Mutating an antibody Fv against a PepSY domain-containing protein

The target is a PepSY domain-containing protein from Enterococcaceae: MNEPLAKEDISFDLNGNIPKLYIKGQEAGVVSMTNHYVTSHIWGEGTNAITFVYLTNDDPKQKVLSIDRITGEVMNQ

The starting Fv, our first template, is numbered sequentially along each chain: VH: EVQLVQSGPELKKPGASVKVSCKASGYTFTEGFLNWVRQAPGQGLEWMGWINTNTGKTTYADDFKGRFVFSLDTSVSTAYLQISSLKAEDTAVYYCERIPFPNNWGQGTLVTVSS VL: DIQVTQSPSSLSASVGDRVTITCITSTDIKFALNWYQQKPGKVPKLLISGASFLQPGVPSRFSGSGSGTDFTLTISSLQPEDVATYYCLQAESYPFTFGQGTKVEIK

Folding the sequences together gives this model.
Amino acid sequence: MNEPLAKEDISFDLNGNIPKLYIKGQEAGVVSMTNHYVTSHIWGEGTNAITFVYLTNDDPKQKVLSIDRITGEVMNQ
Amino acid sequence: EVQLVQSGPELKKPGASVKVSCKASGYTFTEGFLNWVRQAPGQGLEWMGWINTNTGKTTYADDFKGRFVFSLDTSVSTAYLQISSLKAEDTAVYYCERIPFPNNWGQGTLVTVSS
Amino acid sequence: DIQVTQSPSSLSASVGDRVTITCITSTDIKFALNWYQQKPGKVPKLLISGASFLQPGVPSRFSGSGSGTDFTLTISSLQPEDVATYYCLQAESYPFTFGQGTKVEIK
Repeated sequence: MNEPLAKEDISFDLNGNIPKLYIKGQEAGVVSMTNHYVTSHIWGEGTNAITFVYLTNDDPKQKVLSIDRITGEVMNQ
Repeated sequence: EVQLVQSGPELKKPGASVKVSCKASGYTFTEGFLNWVRQAPGQGLEWMGWINTNTGKTTYADDFKGRFVFSLDTSVSTAYLQISSLKAEDTAVYYCERIPFPNNWGQGTLVTVSS
Repeated sequence: DIQVTQSPSSLSASVGDRVTITCITSTDIKFALNWYQQKPGKVPKLLISGASFLQPGVPSRFSGSGSGTDFTLTISSLQPEDVATYYCLQAESYPFTFGQGTKVEIK
């Protein structure tokens, strides 16, 4: 059974040409990355979420991780 | 340049064994996984399983648990597929595939099993 | 095991046509779907991983979309060199499973 990842288990770096994702300090293989941004307005909160499809050094199953970039919370895994 | 070079075609009788090799070059062999994929003549692709080239850990699809064994010799950057107790239905092209990145395929090895 | 059903099994189209191939999975696989191309007499080639990520060197006329159980490979303008059998693979859970393939031909 995989234990859920906590916010502090995750970091990522989008400054280069290729996104980098780290899971518990280890670089993960990023298969795809999508950033969903909806600006805030007076009648609703916006959204800024990043979703990674990734795999790890020990498991090539393609896994999903979604993070709320505003709050830092893990939204989906 | 990443290359996966497989051993040549094999003609075998039922009950024999075969060992297909997949030699890697152009990348660090002990990083990543090698998938093994089967394609019977005129048929689609069938995932057999993978081997982790760092740890040697394997995973097999159910149909390939038993007679099919993945192994490594890291000193020569080579992976192996061994098939024992060959049956006519084992006749196929067997591919090794490097995953995840960069992705690359061996040229395939035809194994023909006939009496 | 996750069933992966491709449609159509085969198709014939003209150069320049938009071609759409679909894969439907028996369970939610999120985005864990790859697309492969196998030209006649050649080895398979990965086109798209993670439902939509185009592999380096793959022409931009290829695109992938979908999530969950319904996935699509699109060739926006079919070219003669695109004659091939296309396969999807679910990589969400073991065993990884291929679709049965879609053969694309030119009229």

All structures and binding outcomes here are computed, not measured.

The first mutant combines heavy N52K and light A91H. Heavy Asn52 hydrogen-bonds to the backbone of target Asn57, while light Ala91 sits against target Gln62, bonding backbone to backbone. Engineered into the template, the pair is predicted to loosen binding sharply. No reliable pose emerges. Larger side chains may crowd these sites, but neither mutation can be blamed alone.

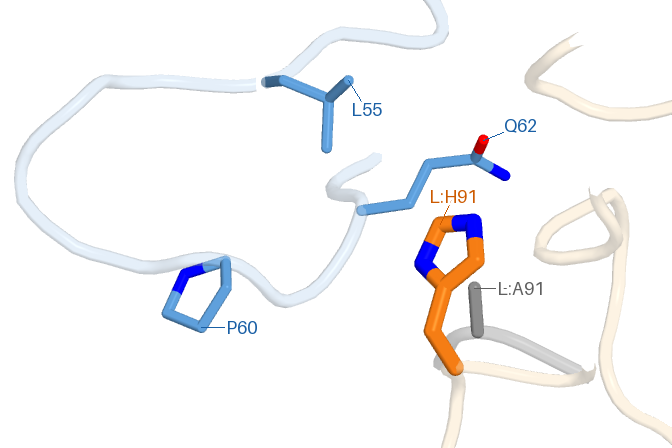
Light A91H, old side chain gray and new orange, with target Leu55, Pro60 and Gln62 in blue. In every panel, a dashed line is a polar contact in that particular model; some don't hold up in repeat predictions, and the text doesn't count them.

Heavy F33Y adds a hydroxyl to a ring lying along the target loop from Asn57 to Pro60. Predicted binding goes down. The mutant cannot be placed with confidence, so it is only a guess that the hydroxyl is awkward to bury.

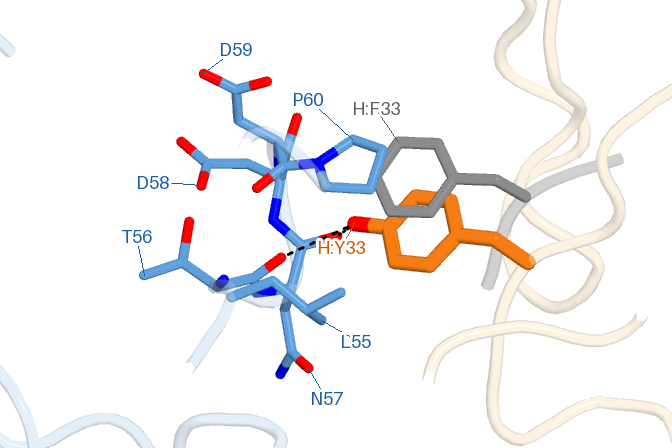
Heavy F33Y beside target residues Leu55 through Pro60.

Heavy W50L replaces the tryptophan resting on target Pro60. If tested, it should come out behind the template. Its pose is uncertain, but proline stacks well on aromatic rings, and leucine probably cannot supply that flat surface.

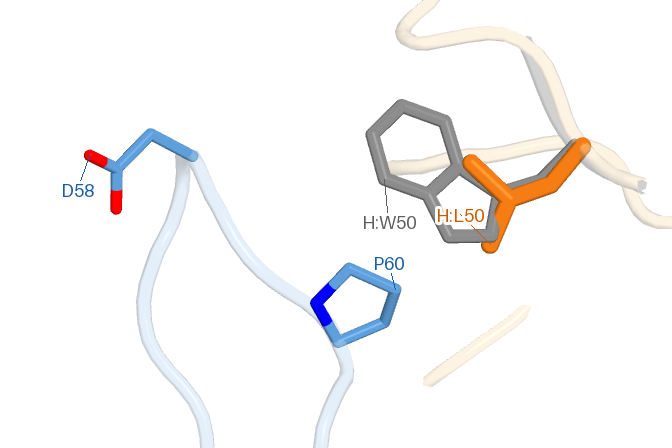
Heavy W50L, laid onto the template's pose, with target Asp58 and Pro60.

Light N34G and light F96I change an asparagine hydrogen-bonded to target Gln62 and a phenylalanine touching target Pro60 and Lys61. Here is the call: predicted binding is far down. There is no dependable pose to inspect; losing the amide, the ring or both could be responsible.

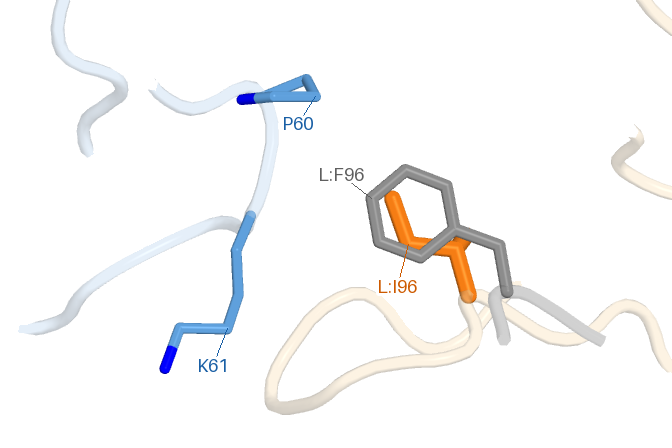
Light F96I with target Pro60 and Lys61.

Heavy N52L with light F96W alters the asparagine bonded to the target Asn57 backbone and the ring against target Pro60 and Lys61. Built into the template, these mutations are expected to weaken binding greatly. The complex is unresolved. Leucine's side chain cannot hydrogen-bond and tryptophan may be too bulky, but their effects cannot be separated.

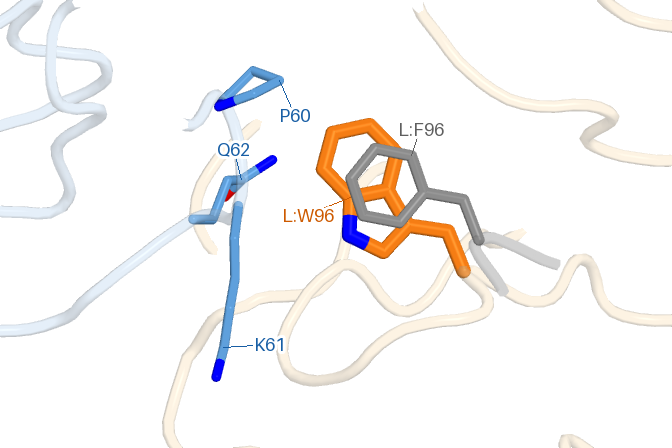
Light F96W with target Pro60, Lys61 and Gln62.

Light Y94S replaces a tyrosine that hydrogen-bonds to target Asp59 and leans on target Lys61. What happens to modelled binding is that it falls. No trustworthy pose results, though serine is probably too short for either job.

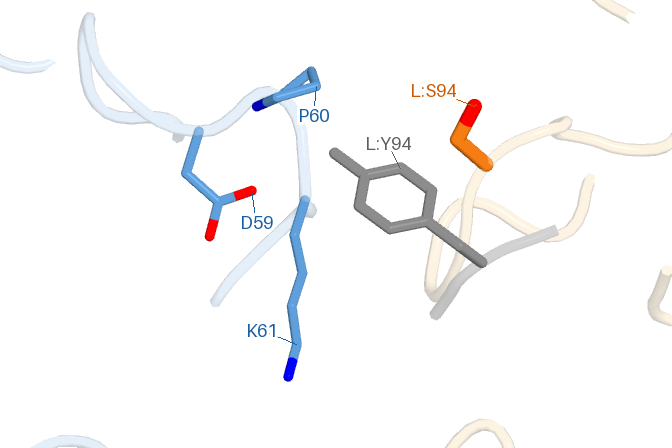
Light Y94S with target Asp59, Pro60 and Lys61.

Light F31L and light F53R swap phenylalanines that touch target Val53 and Ser32, respectively. In a test, this mutant should finish ahead, and it becomes the template. Light Leu31 contacts target Val53 and Val64, while light Arg53 hydrogen-bonds to the target Val30 backbone and lies against target Val31 and Ser32. Light Ser49 gains a bond to the target Val31 backbone, and the backbone bond from light Gly50 moves from target Gln62 to Ser32. Better pairing with this strand's polar groups may explain the gain, though the two mutations share the credit.

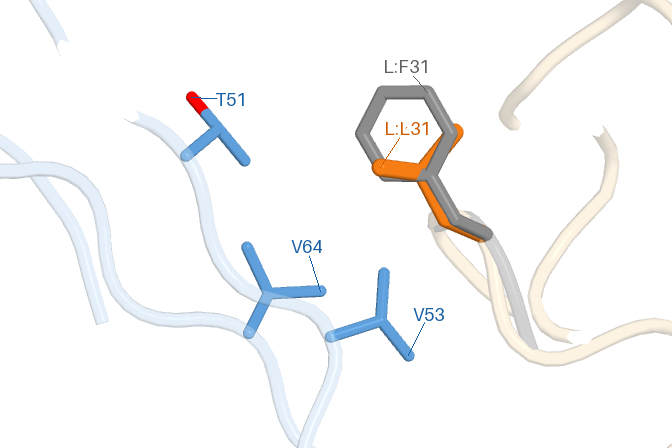
Light F31L with target Thr51, Val53 and Val64.

Heavy P100L changes a CDR-H3 proline in contact with target Leu55. The call is that predicted binding is up, so the mutation is carried forward. The leucine only grazes target Leu55, but neighboring heavy Phe101 picks up target Gly29 and Val30. The benefit may be indirect, with the loop settling better once proline no longer restricts its backbone.

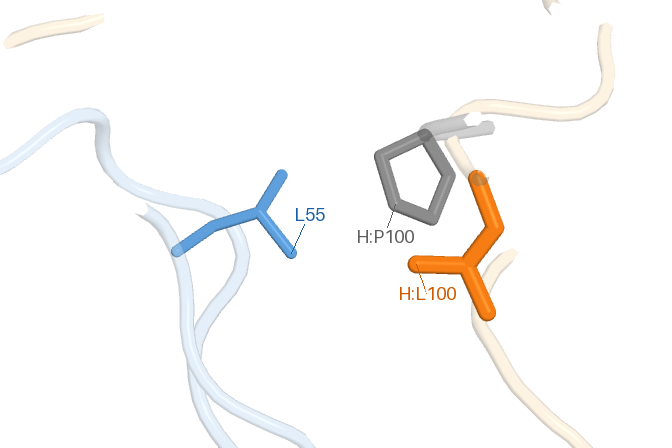
Heavy P100L beside target Leu55.

Heavy W50M puts methionine in place of the tryptophan on target Pro60. Introduced into the template, it loosens computed binding. Methionine still reaches that proline, but the Fv sits differently: heavy Phe33 leaves target Asp58 and Asp59 and gains Leu55, and heavy Asn52 bonds to target Asn57 without holding its backbone. Since leucine also falls short here, the broad ring probably helps seat the target loop.

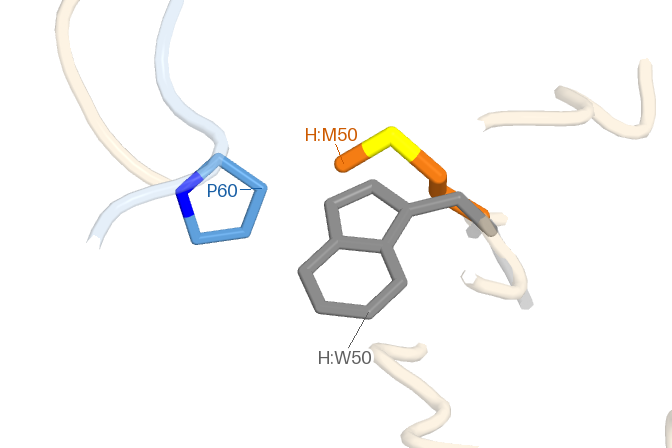
Heavy W50M with target Pro60, the template laid onto the mutant's pose.

Heavy F101E and light S93I replace a ring on target Gly29 and Val30 and a serine that just brushes target Lys61. Predicted binding drops steeply. Heavy Glu101 bonds backbone to backbone with target Val30, light Ile93 finds no lasting contact, and the Fv moves, taking heavy Phe33 off target Asn57 through Asp59. A charge on a nonpolar patch is a plausible cause, though it is not tested alone.

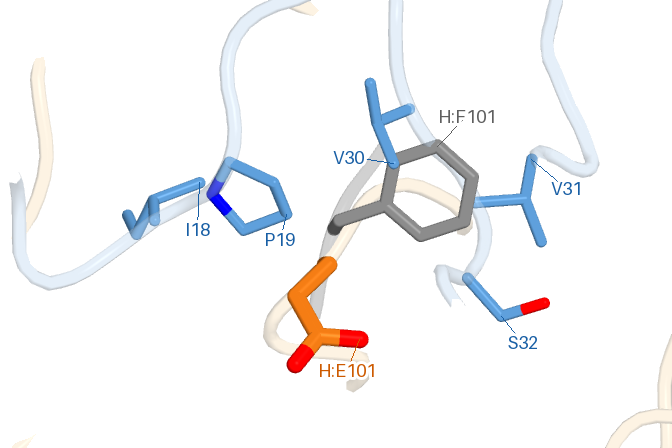
Heavy F101E with target Val30, Val31 and Ser32, the template laid onto the mutant's pose.

Heavy I99V and light S52H change an isoleucine against target Pro60 and a serine at the fringe of target Thr34. If tested, the pair should trail the template. Heavy Val99 only skims target Leu55 and Pro60, and light His52 makes faint contact with target Ser32 and Thr34. The shorter valine may give up packing that the histidine does not repay.

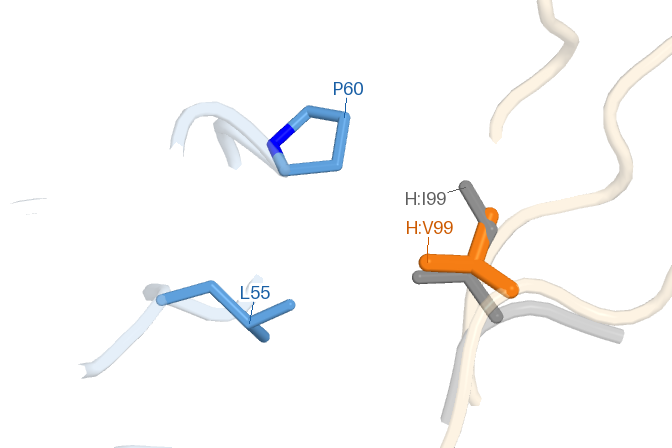
Heavy I99V with target Leu55 and Pro60.

Light R53Y replaces the arginine that bonds to the target Val30 backbone and touches target Val31 and Ser32. The prediction here: binding is down. Tyrosine keeps only target Ser32, much like the original phenylalanine, which suggests that arginine's long reach to the backbone matters.

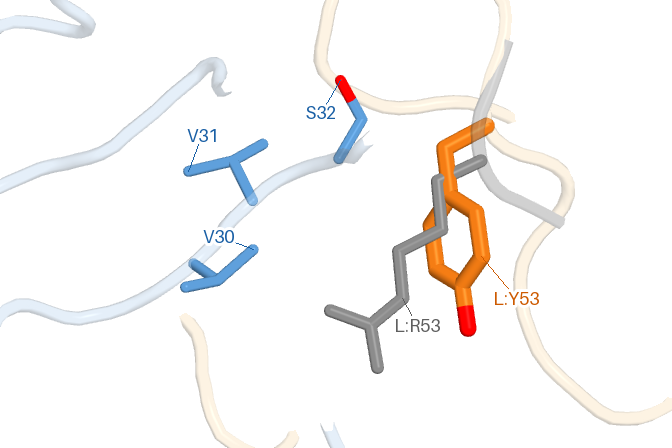
Light R53Y with target Val30, Val31 and Ser32.

Light E92Y and light S93W alter CDR-L3 residues in marginal contact with target Lys61 and, for the glutamate, Gln62. Added to the template, they are predicted to loosen binding. Light Trp93 now rests on target Lys61, while light Tyr92 stays peripheral. These contacts do not explain the loss.

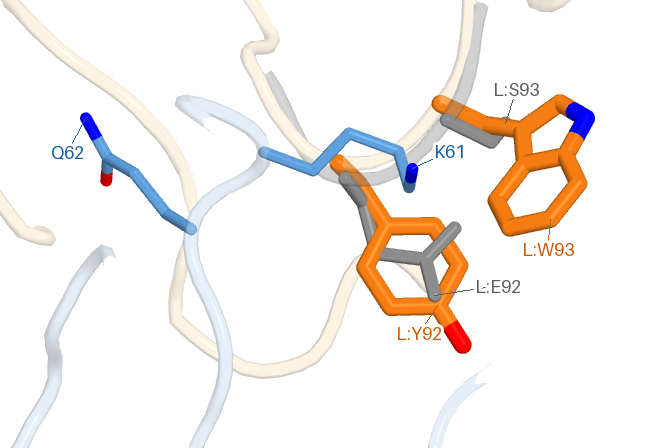
Light E92Y and S93W with target Lys61 and Gln62.

Light L33Y changes a CDR-L1 leucine that hardly reaches target Gln62. Computed binding goes up, and this mutant becomes the template. Light Tyr33 hydrogen-bonds to target Gln62 through its own backbone, so the new ring probably acts by adjusting how the antibody loop sits.

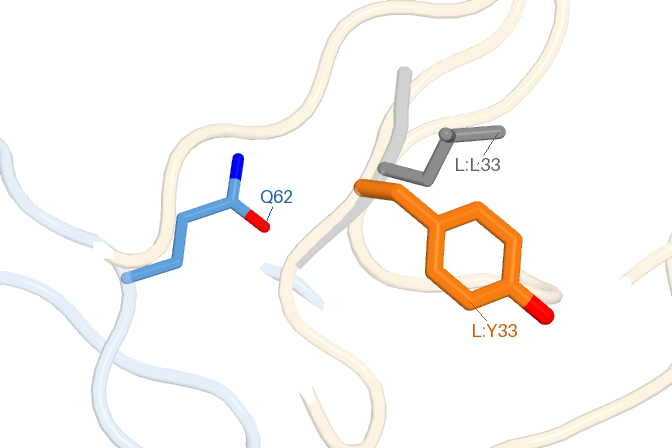
Light L33Y beside target Gln62.

Light K30M replaces a lysine that lies on target Val64 and hydrogen-bonds to the target Gln77 backbone. Put to the test, it should land behind the template. Methionine keeps the valine contact but loses the bond, and the link from light Tyr33 to target Gln62 goes too. Lysine's charged tip seems to contribute something a nonpolar chain cannot.

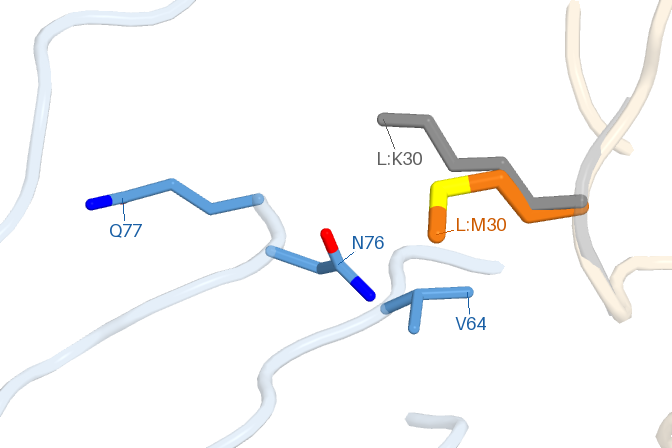
Light K30M with target Val64, Asn76 and Gln77.

Light K30M with light A32T changes that same lysine plus an alanine against target Gln62. The call for this pair: expected binding is down. Light Met30 and Thr32 still touch target Val64 and Gln62, respectively, but the bond to target Gln77 is absent and light Leu31 loses target Val64. The missing lysine is again a likely factor, and threonine does not make up for it.

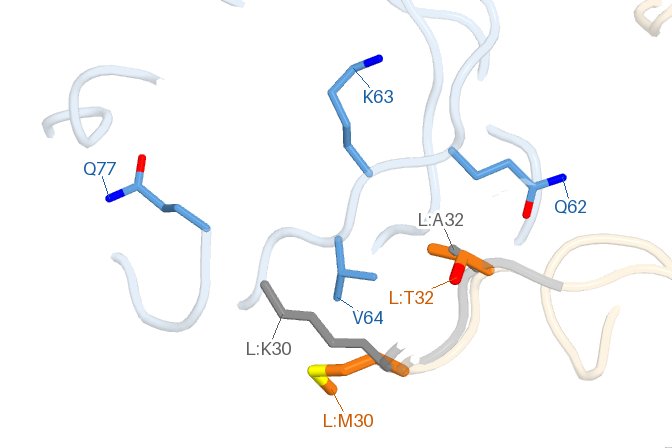
Light K30M and A32T with target Gln62, Lys63, Val64 and Gln77.

The best design carries heavy P100L and light F31L, L33Y and F53R. It is predicted to bind far better than the starting Fv, with moderate confidence in the modelled interface.

Its sequence is: VH: EVQLVQSGPELKKPGASVKVSCKASGYTFTEGFLNWVRQAPGQGLEWMGWINTNTGKTTYADDFKGRFVFSLDTSVSTAYLQISSLKAEDTAVYYCERILFPNNWGQGTLVTVSS VL: DIQVTQSPSSLSASVGDRVTITCITSTDIKLAYNWYQQKPGKVPKLLISGASRLQPGVPSRFSGSGSGTDFTLTISSLQPEDVATYYCLQAESYPFTFGQGTKVEIK

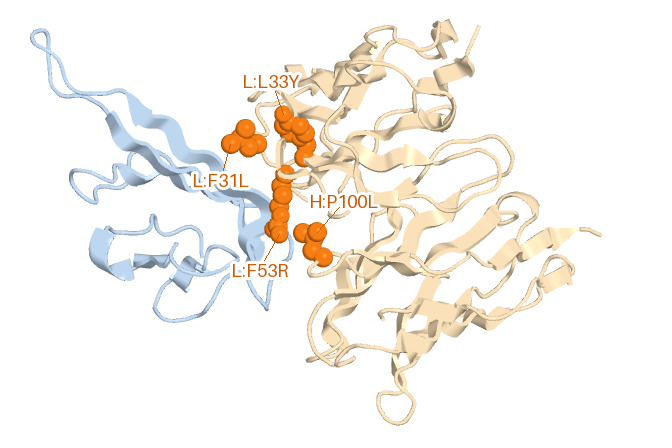
The whole final complex, target pale blue and Fv pale orange, with side chains that differ from the start as orange spheres.

The predictions favor a binder that cradles the target loop from Asn57 to Gln62 with aromatic rings: heavy Phe33 and Trp50 and light Tyr94 and Phe96, helped by heavy Ile99 on target Pro60. Hydrogen bonds hold the loop's ends, from heavy Asn52 to target Asn57, and from light Asn34 and the backbones of light Tyr33 and Ala91 to target Gln62.

Along the target strand from Gly29 to Ser32, they favor nonpolar heavy Leu100 and Phe101, together with a long hydrogen-bond donor, light Arg53. Near target Val53 and Val64, the preferred design has aliphatic light Leu31, with light Lys30 reaching on to target Gln77.

They argue against shrinking the residues around target Pro60 and Lys61, adding a hydroxyl to heavy Phe33, removing the donors at light 30 and 53, or putting large rings at both light 92 and 93. Charge at heavy 101, replacement of heavy Asn52 or light Asn34, and extra bulk at light 91 or 96 also look risky, though that evidence comes only from double mutants.